# Strand, helix and charge: questions put to a binder for a universal stress protein

Our target is a universal stress protein from a Planctomycetales bacterium, possibly one domain of it, and our binder is an 80-residue minibinder. Nothing here was measured at the bench: every structure, and every effect on binding, is a computed prediction.

Target sequence: MKIRTILCPVDFSKHSQSALAYATALAKDSDAELHLVYAYQEPYAYTDGGFAGYVPPADMEPDRERLEKLTPTDPSVRFCRKFLVGNPADALVDYAKDNDMDLIVMGTHGRSGIERLLMGSVAEAIVRTAPCPVLTIKQPVSESQPA

Starting binder: MEEEEFEVFEFFFAPPGEDPEEALRRMLAYARELVEFFERLFAERGPGEAFHVSVEEPELYRPGRPRIFYRIYRRRRRRR

Structure prediction before any mutation:
Amino acid sequence: MKIRTILCPVDFSKHSQSALAYATALAKDSDAELHLVYAYQEPYAYTDGGFAGYVPPADMEPDRERLEKLTPTDPSVRFCRKFLVGNPADALVDYAKDNDMDLIVMGTHGRSGIERLLMGSVAEAIVRTAPCPVLTIKQPVSESQPA
Amino acid sequence: MEEEEFEVFEFFFAPPGEDPEEALRRMLAYARELVEFFERLFAERGPGEAFHVSVEEPELYRPGRPRIFYRIYRRRRRRR
Repeated sequence: MKIRTILCPVDFSKHSQSALAYATALAKDSDAELHLVYAYQEPYAYTDGGFAGYVPPADMEPDRERLEKLTPTDPSVRFCRKFLVGNPADALVDYAKDNDMDLIVMGTHGRSGIERLLMGSVAEAIVRTAPCPVLTIKQPVSESQPA
Repeated sequence: MEEEEFEVFEFFFAPPGEDPEEALRRMLAYARELVEFFERLFAERGPGEAFHVSVEEPELYRPGRPRIFYRIYRRRRRRR
């Protein structure tokens, strides 16, 4: 089976940047189109509950600007950028369905060593409900130290 | 005691609603392509450490979770 389209969720973290590098390499190897998709999490809001306050509209412009600057690590890879609003797992799964994505490549946070495998709630939800295969990438976060 | 850090790549295959044997065959084809890709990628840059592939049993399936996944480990260099 041929991988034609790869969805790479991004959140501008070091983990998502690392996943993007692997997604880029895989897209190049497969001659696939890479979709860089950011899902902006809406802020929590109260409505109708006595003292529930109004939550003003979030300023999404800084995140839009960050997404506009994001590119694959290899310029030969065809790609597009998408900005979504909503619950990240739901929005990303819906995007994968609507665009017939062949593979999702995403990062997760790695704590330390091989004895702890952590998967964030967004990644777990995507793995459970995705319409296509998911490749997750866990890398340890380590301090930079002089030798 | 030496500390080793691993990059871990896990592949989750969404089960189709059809023939289990065909689904397994497709999954194995995907897994083979991914393993070959990682072998090429790691060979480009230096001393790949231990490289291990494991397959989870299909009976680990739970509602809303993919039946089959693969795990690939790449050992990172211990010192920079």

Where do the two chains meet? The binder's first strand runs beside the target strand containing Thr136, Ile137 and Lys138, pairing with it backbone to backbone. Along that strand, binder Phe9 meets target Tyr22 and Ile137, Phe11 meets Leu103, Pro133 and Leu135, and Phe12 meets Met119, Val127 and Thr136. The binder's first helix covers a target helix: Phe37 rests on Ala25, Leu26 and Asp29, Arg40 forms a salt bridge with Asp29, and Leu41 and Phe42 touch Tyr22. Tyr30, on the same helix, reaches target Met1 and Ile3.

## Glu4→Trp, Phe37→Tyr and Leu41→Thr

What if strand residue Glu4 becomes tryptophan while the helix takes Phe37→Tyr and Leu41→Thr? This candidate is predicted to be a much weaker binder, and the working design stays as it was. Glu4 had no lasting contact to lose, but Phe37 covered Ala25, Leu26 and Asp29, and Leu41 covered Tyr22. The model finds no reliable placement for the new version, so its contacts cannot be read. Perhaps the smaller, more polar threonine suits Tyr22 poorly, though the three substitutions are not separated.

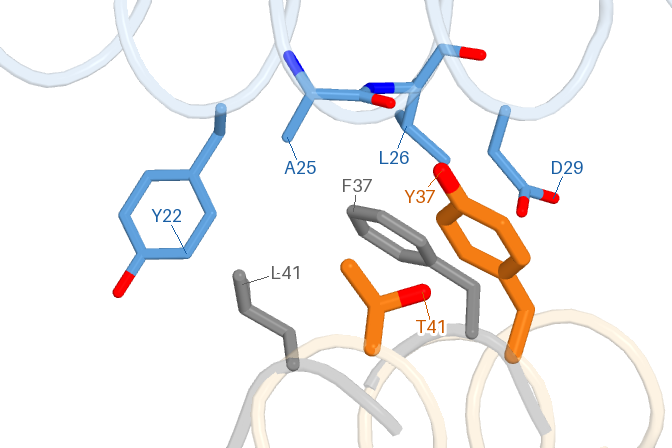
Phe37→Tyr and Leu41→Thr near target Tyr22, Ala25, Leu26 and Asp29, with the old side chains gray, the new ones orange and the target's residues blue. Dashes in these pictures mark polar contacts in a single prediction; the description keeps to bonds found in a majority of the models.

## Phe9→Met, Phe11→Leu and Phe12→Pro

Can the first strand trade three phenylalanines for methionine, leucine and proline? The trio is predicted to destabilize the complex severely, so all three are dropped. The old rings touched Tyr22 and Ile137 from position 9, Leu103, Pro133 and Leu135 from position 11, and Met119, Val127 and Thr136 from position 12, where the backbone also paired with Val134. No trustworthy pose replaces them. Proline lacks the backbone N–H that strands commonly use for pairing, which may be part of the trouble.

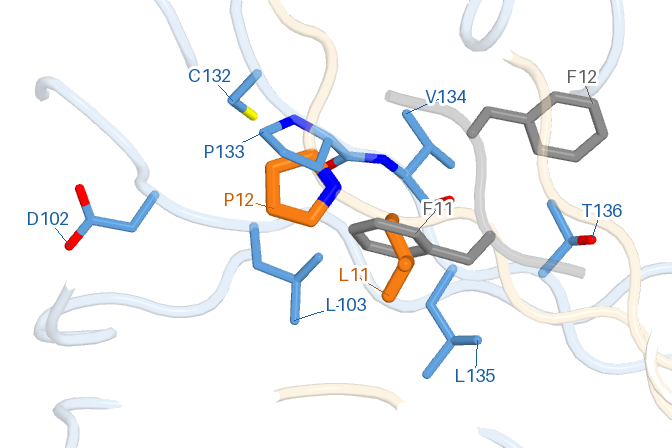
Phe12→Pro and Phe11→Leu, laid onto the earlier design's pose, near target Leu103, Pro133, Val134, Leu135 and Thr136.

## Glu5→Tyr, Phe12→Leu, Phe37→Tyr and Pro66→Trp

What if Glu5→Tyr and Phe12→Leu on the first strand join Phe37→Tyr on the helix and Pro66→Trp on the fourth strand? The modelled interface deteriorates drastically, and the working design is kept. Before, Glu5 lay against Pro140, Phe12 against Met119, Val127 and Thr136, and Phe37 against Ala25, Leu26 and Asp29, while Pro66 only grazed Val127. Afterwards the binder has no dependable position. Losing the aromatic ring at position 12 may contribute, but the group cannot tell us.

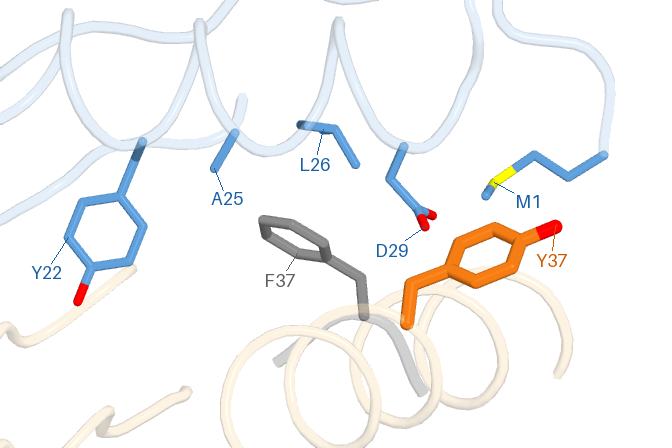
Phe37→Tyr near target Met1, Tyr22, Ala25, Leu26 and Asp29.

## Glu5→Asp, Phe37→Tyr and Leu41→Asn

Would a shorter acid at position 5, with Phe37→Tyr and Leu41→Asn on the helix, serve better? These substitutions are predicted to be very harmful together, and none is carried forward. Glu5 had touched Pro140, Phe37 the Ala25, Leu26 and Asp29 patch, and Leu41 the ring of Tyr22. The model cannot place the altered binder with confidence. Asparagine is polar where leucine was oily, a plausible but unproven cost beside Tyr22.

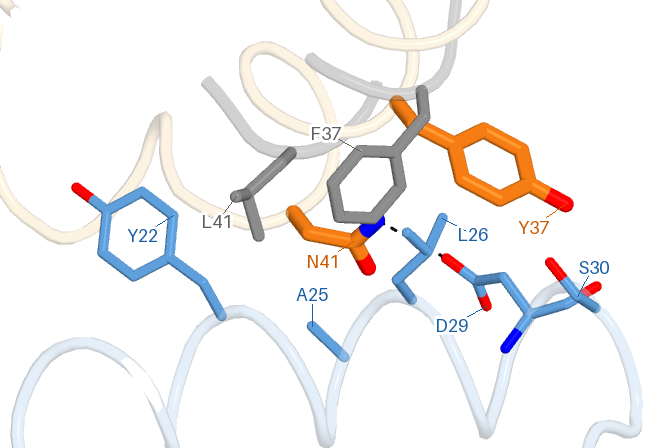
Phe37→Tyr and Leu41→Asn near target Tyr22, Ala25, Leu26, Asp29 and Ser30.

## Phe12→Met, Arg40→Phe and Arg65→Lys

How does the complex take Phe12→Met on the first strand, Arg40→Phe on the helix and Arg65→Lys on the fourth strand? Binding is predicted to weaken greatly, so the working design does not change. Phe12 had filled the space by Met119, Val127 and Thr136, Arg40 had paired its charge with Asp29, and Arg65 had just brushed Arg128. What the replacements touch is unknown, as no firm pose emerges. Phenylalanine carries no charge to answer Asp29, which is one possible reason.

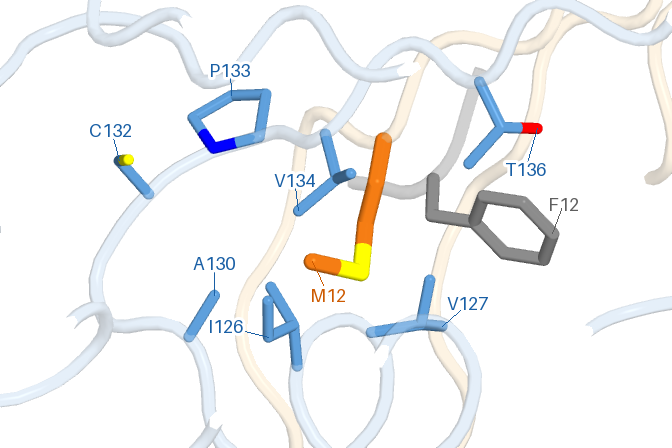
Phe12→Met, laid onto the earlier design's pose, near target Val127, Ala130, Pro133, Val134 and Thr136.

## Glu5→Gln, Phe9→Ser and Phe42→Leu

What if position 5 loses its charge through Glu5→Gln, while Phe9→Ser shrinks a strand residue and Phe42→Leu removes a ring from the helix? The candidate is expected to bind far more weakly, and its substitutions are set aside. Glu5 had contacted Pro140, Phe9 had contacted Tyr22 and Ile137, and Phe42 had contacted Tyr22. Those contacts have no readable successors. Serine is small and polar, so it probably covers Ile137 less well than phenylalanine did.

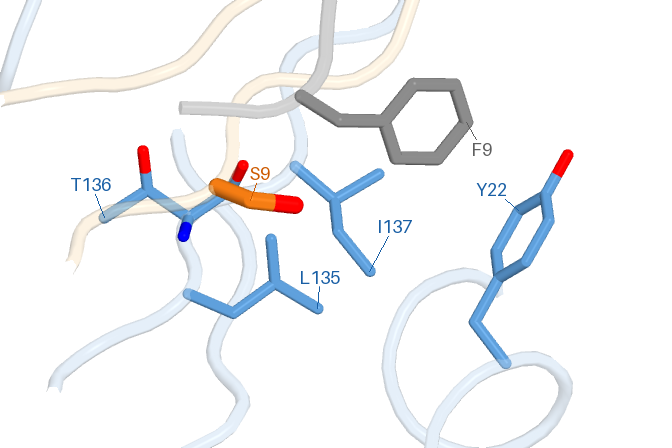
Phe9→Ser, laid onto the earlier design's pose, near target Tyr22, Leu135, Thr136 and Ile137.

## Val8→Thr, Phe9→Asp, Tyr30→Trp and Gly64→Gln

Can the strand accept Val8→Thr and Phe9→Asp if the helix takes Tyr30→Trp and the fourth strand Gly64→Gln? The complex is predicted to be heavily destabilized, and we return to the unchanged working design. There, Val8 pairs through its backbone with Lys138, Phe9 sits on Tyr22 and Ile137, Tyr30 sits on Met1 and Ile3, and Gly64 merely skims Arg128. The variant's own arrangement is too uncertain to interpret. A charged aspartate facing oily Ile137 is a likely contributor, though not an isolated one.

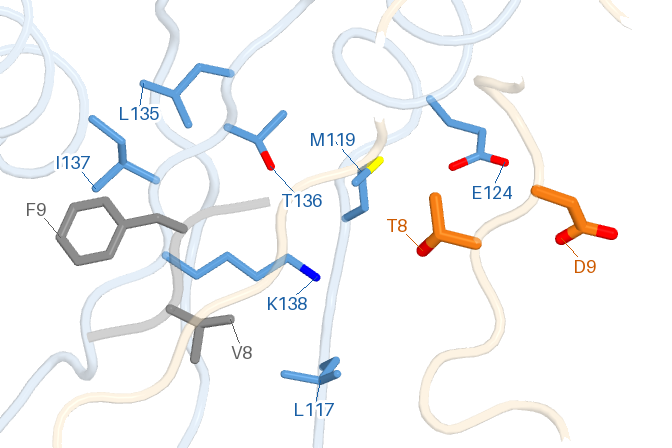
Phe9→Asp and Val8→Thr, laid onto the earlier design's pose, near target Met119, Leu135, Thr136, Ile137 and Lys138.

## Glu5→Leu, Phe13→Leu and Ala14→Pro

What do leucines at strand positions 5 and 13 do, with Ala14→Pro in the loop that follows? Together they are predicted to strengthen binding, and all three enter the working design. Leu5 keeps the contact with Pro140, Leu13 loses Phe13's steady contact with Pro133, and Pro14 gains contacts with Cys132 and Pro133. Elsewhere Glu7 now touches Tyr22, Glu10 touches Lys138 and Tyr61 touches Val127, while Phe11 gives up Leu103. Leucine and proline are nonpolar, which may suit this proline-rich edge, but no single substitution can claim the gain.

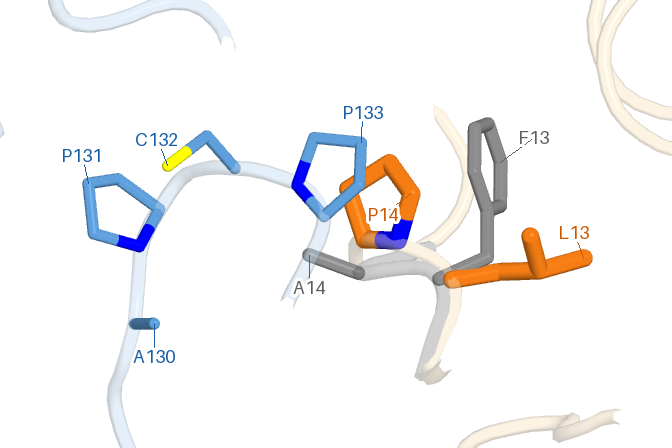
Ala14→Pro and Phe13→Leu near target Ala130, Pro131, Cys132 and Pro133.

## Phe9→Tyr, Pro14→Val and Pro63→Lys

Could Phe9→Tyr add a hydroxyl on the strand while Pro14→Val and Pro63→Lys alter two loops? The modelled interface worsens markedly, so Phe9, Pro14 and Pro63 all remain. Phe9 was touching Tyr22 and Ile137, Pro14 was touching Cys132 and Pro133, and Pro63 was touching Arg128. No settled pose shows what follows. Lysine would bring a positive charge near the equally positive Arg128, a possible source of repulsion.

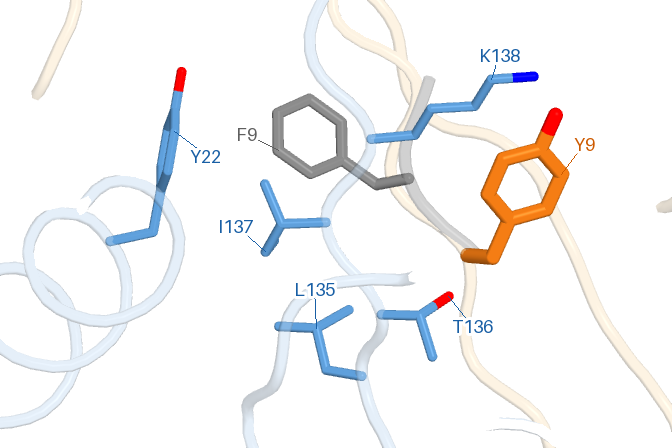
Phe9→Tyr near target Tyr22, Leu135, Thr136, Ile137 and Lys138.

## Glu7→Asp, Glu10→Asp and Phe38→Tyr

Is the acid's charge enough, or does its length matter? Glu7→Asp and Glu10→Asp shorten two strand side chains, while Phe38→Tyr adds a hydroxyl on the helix. The set is predicted to be severely harmful, and the working design is untouched. It had Glu7 hydrogen-bonded to Tyr22, Glu10 in a salt bridge with Lys138 and paired by backbone with Thr136, and Phe38 against Tyr22. The new contacts cannot be trusted. Aspartate keeps the charge but reaches less far, which may matter at either strand position.

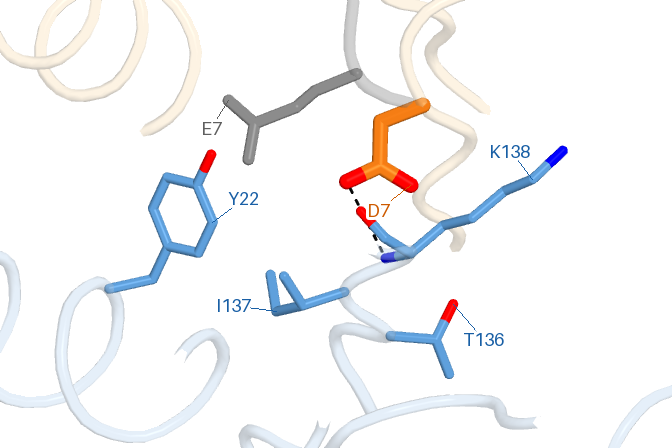
Glu7→Asp near target Tyr22, Thr136, Ile137 and Lys138.

## Phe11→Val, Leu28→Ala, Arg67→Ile and Arg77→Tyr

What if Phe11→Val trims the first strand, Leu28→Ala trims the helix, and Arg67→Ile and Arg77→Tyr remove charge near the binder's far end? This candidate is expected to be a drastically weaker binder, and all four substitutions are discarded. Phe11 had met Pro133 and Leu135, and Arg67's side chain had hydrogen-bonded to the backbone of Val127 and Ala130. Leu28 and Arg77 had no steady contacts. With no reliable pose to read, one inference is that isoleucine, unable to hydrogen-bond through its side chain, forfeits Arg67's role.

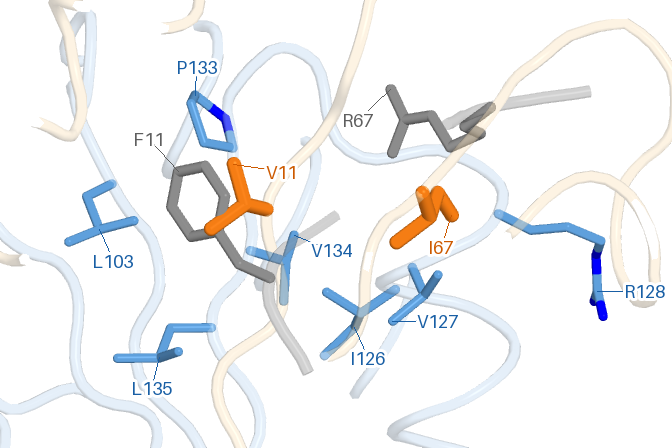
Arg67→Ile and Phe11→Val, laid onto the earlier design's pose, near target Val127, Arg128, Pro133, Val134 and Leu135.

## Phe6→Met, Glu33→Phe and Pro63→Glu

Would the design tolerate Phe6→Met on the strand, Glu33→Phe on the helix and Pro63→Glu in a loop? Binding is predicted to suffer a large loss, and the working design stands. Phe6 barely met Pro140, so little contact was at stake there. Glu33, however, hydrogen-bonded through its side chain to the backbone of Met1, and Pro63 lay on Arg128. The replacement contacts are unresolved. Phenylalanine's side chain cannot make a hydrogen bond like Glu33's, which may explain some of the loss.

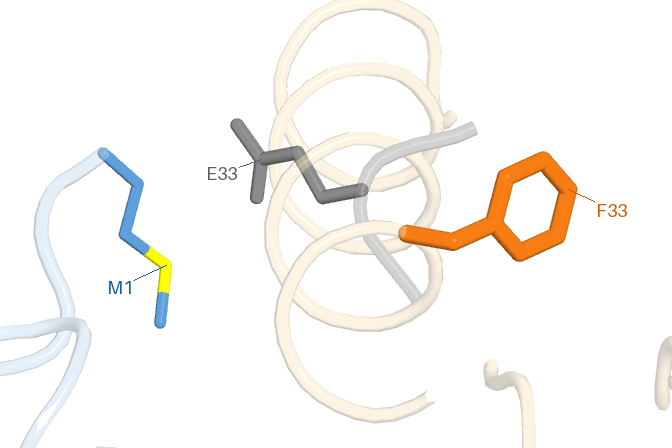
Glu33→Phe near target Met1.

## Glu7→Leu, Glu33→Arg and Phe42→Leu

What if an oily leucine replaces Glu7 on the strand, while Glu33→Arg reverses a charge on the helix and Phe42→Leu removes a ring? The combination is predicted to undermine the complex badly, and the working design keeps its original residues. Glu7 had both touched and hydrogen-bonded to Tyr22, Glu33 had bonded to the backbone of Met1, and Phe42 had rested on Tyr22. No convincing pose takes over. Leucine cannot replace Glu7's hydrogen bond, a likely but unisolated weakness.

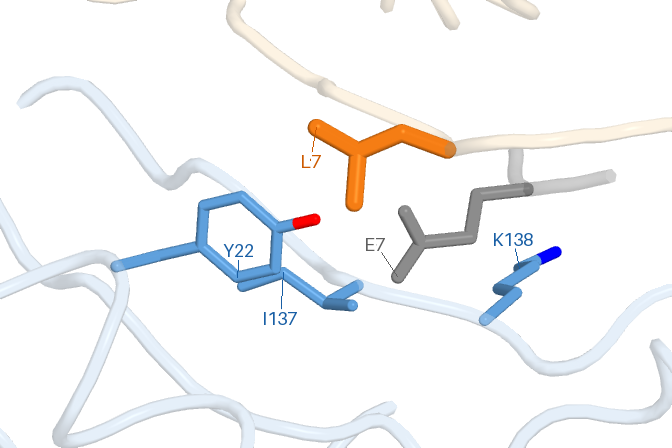
Glu7→Leu, laid onto the earlier design's pose, near target Tyr22, Ile137 and Lys138.

## Val8→Ile, Phe12→Tyr, Met27→Ala and Tyr70→Ile

Can two strand residues grow slightly, through Val8→Ile and Phe12→Tyr, while Met27→Ala and Tyr70→Ile change places without steady target contacts? The modelled interface improves, and all four substitutions join the working design. Ile8 keeps the backbone pairing with Lys138. Tyr12 keeps the pairing with Val134 and the contacts with Met119, Val127 and Thr136, perhaps because it retains an aromatic ring. Nearby, Phe9 gains Leu135, Pro14 gains Pro131 and Arg62 gains a salt bridge with Glu124, while Arg67 loses its bond to Val127. These shifts do not show which substitution helps.

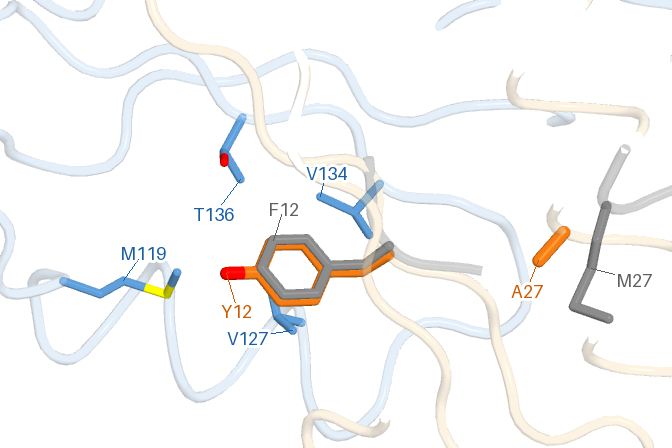
Phe12→Tyr and Met27→Ala near target Met119, Val127, Val134 and Thr136.

## Phe11→Val, Arg62→Pro and Arg65→Asn

What happens when Phe11→Val shrinks a strand residue and two arginines near target Arg128 give way, through Arg62→Pro in a loop and Arg65→Asn on the fourth strand? The trio is predicted to be helpful, and it is carried forward whole. Val11 touches Val134 and Leu135 only lightly, where Phe11 had rested on Pro133 and Leu135. Pro62 gives up the salt bridge with Glu124, but its backbone hydrogen-bonds to Arg128. Asn65 keeps the side-chain bond to the backbone of Val127. Less positive charge beside Arg128 may ease repulsion and outweigh the lost contacts.

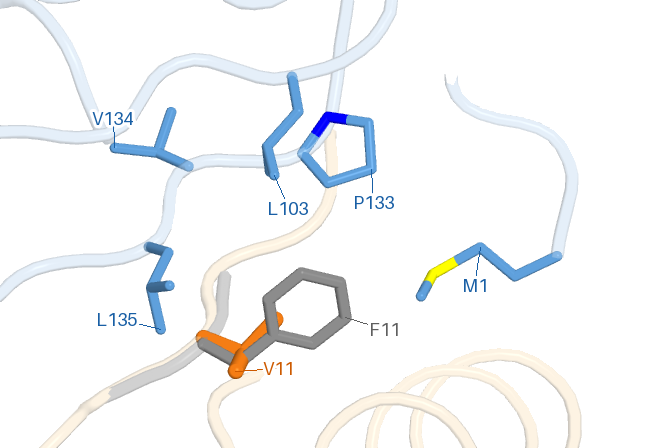
Phe11→Val near target Met1, Leu103, Pro133, Val134 and Leu135.

## Glu33→Asp, Leu34→Gln and Phe37→His

How do three neighbors on the helix fare as Glu33→Asp, Leu34→Gln and Phe37→His? The candidate is expected to be a weaker binder, clearly though not drastically, and the working design holds. Here the pose is readable. Asp33 keeps the hydrogen bond to Met1's backbone but not the packing on that residue. Gln34 only skims Ile3, where Leu34 had covered Met1 and Leu26. His37 gains a hydrogen bond to Asp29 but loses Ala25. Leu41 picks up Ala25, while Ile8 lets go of Pro140. Swapping oily side chains for polar ones probably costs more than the new bond returns.

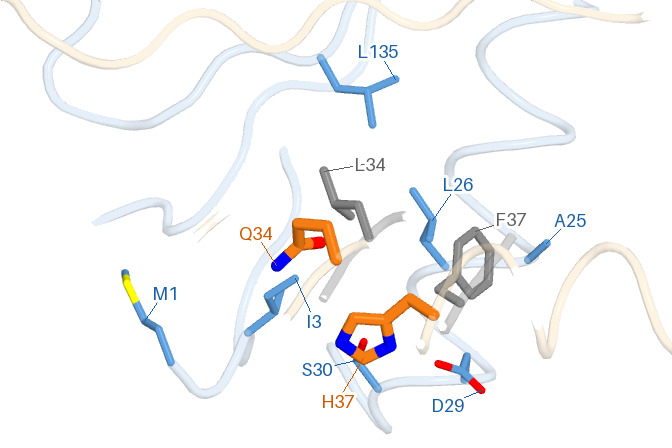
Phe37→His and Leu34→Gln near target Met1, Ile3, Ala25, Leu26 and Asp29.

## Phe9→Tyr, Pro14→Ala and Tyr61→Glu

What if Phe9→Tyr on the first strand comes with Pro14→Ala in the loop and Tyr61→Glu on the third strand? The complex is predicted to be greatly destabilized, so none of the three is kept. Phe9 had covered Tyr22, Leu135 and Ile137, Pro14 had covered Pro131, Cys132 and Pro133, and Tyr61 had hydrogen-bonded to Glu124 while resting on Arg128. The model commits to no new placement. Glutamate would set a negative charge near the negative Glu124, a plausible clash of charges.

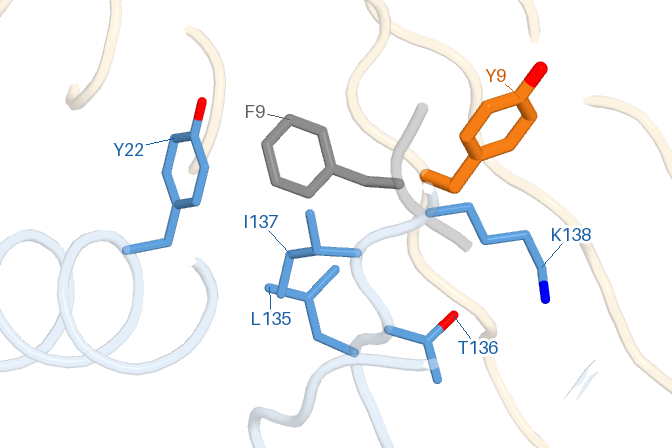
Phe9→Tyr, laid onto the earlier design's pose, near target Tyr22, Leu135, Thr136, Ile137 and Lys138.

## Glu10→Ser, Arg40→Lys and Leu41→Ser

Can the design spare the acid at strand position 10, through Glu10→Ser, with Arg40→Lys and Leu41→Ser on the helix? Binding is predicted to weaken profoundly, and the working design is retained. The binder settles in a different pose. Ser10 touches Pro133, without Glu10's salt bridge to Lys138 or its backbone pairing with Thr136. Lys40 hardly reaches Asp29, and Ser41 hydrogen-bonds to Asp29 where Leu41 had lain on Tyr22. Uncharged serine cannot answer Lys138, which may help explain the shift, though all three changes are entangled.

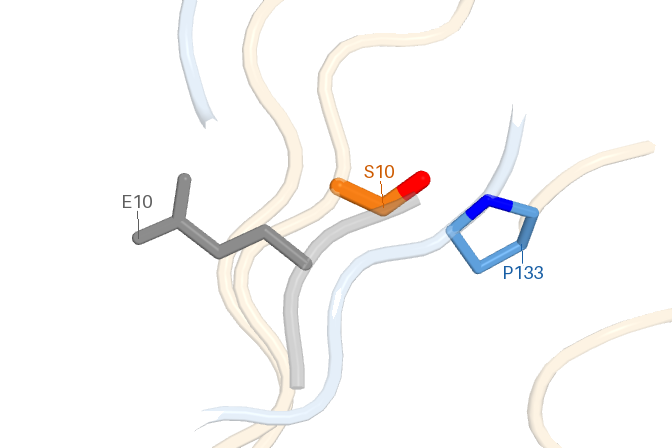
Glu10→Ser near target Pro133, with the old binder laid onto the new pose.

## The design that remains

Which design stands at the end? It is the one completed by Phe11→Val, Arg62→Pro and Arg65→Asn, which also carries Glu5→Leu, Val8→Ile, Phe12→Tyr, Phe13→Leu, Ala14→Pro, Met27→Ala and Tyr70→Ile. It is predicted to bind far more strongly than the start, with a confidently modelled interface.

Final binder: MEEELFEIFEVYLPPPGEDPEEALRRALAYARELVEFFERLFAERGPGEAFHVSVEEPELYPPGNPRIFIRIYRRRRRRR

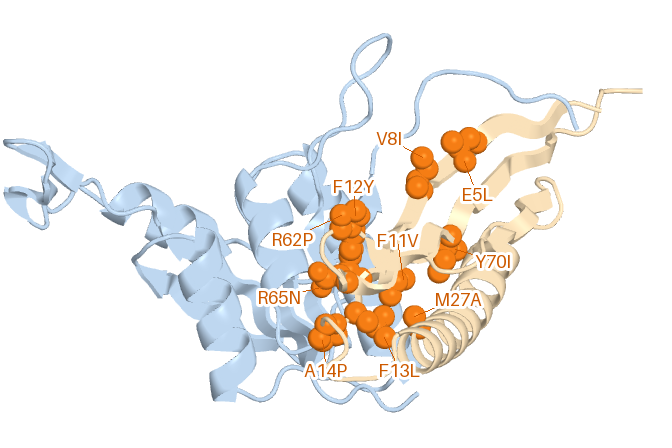
The whole final complex, with the target pale blue, the binder pale orange and the side chains that differ from the start shown as orange spheres.

## What does this target want from a binder?

Above all, the predictions favor a first strand that stays paired with the target strand from Val134 to Lys138. At position 9 they favor phenylalanine on Tyr22, Leu135 and Ile137; every group that replaced it, even with tyrosine, did poorly. Position 12 seems to want an aromatic ring, since tyrosine came in with a gain while leucine, methionine and proline came in with losses. Position 11 is more forgiving: valine appeared in both a failed group and a successful one.

Glutamates at 7 and 10 suit Tyr22 and Lys138, and no group that altered them did well. At the strand's ends, leucine at 5 beside Pro140 and proline at 14 beside Pro131, Cys132 and Pro133 belong to the favored design.

On the helix, the predictions favor oily or aromatic side chains at 34, 37, 41 and 42 against Met1, Tyr22, Ala25 and Leu26, with glutamate at 33 for Met1's backbone and arginine at 40 for Asp29. Near Arg128, they favor proline at 62 and asparagine at 65 over extra positive charge.

What should be avoided? Chiefly, polar replacements on the oily helix face, and the loss of the acids facing Tyr22 and Lys138. Because substitutions always came in groups, each of these preferences is a well-founded suspicion rather than an isolated effect.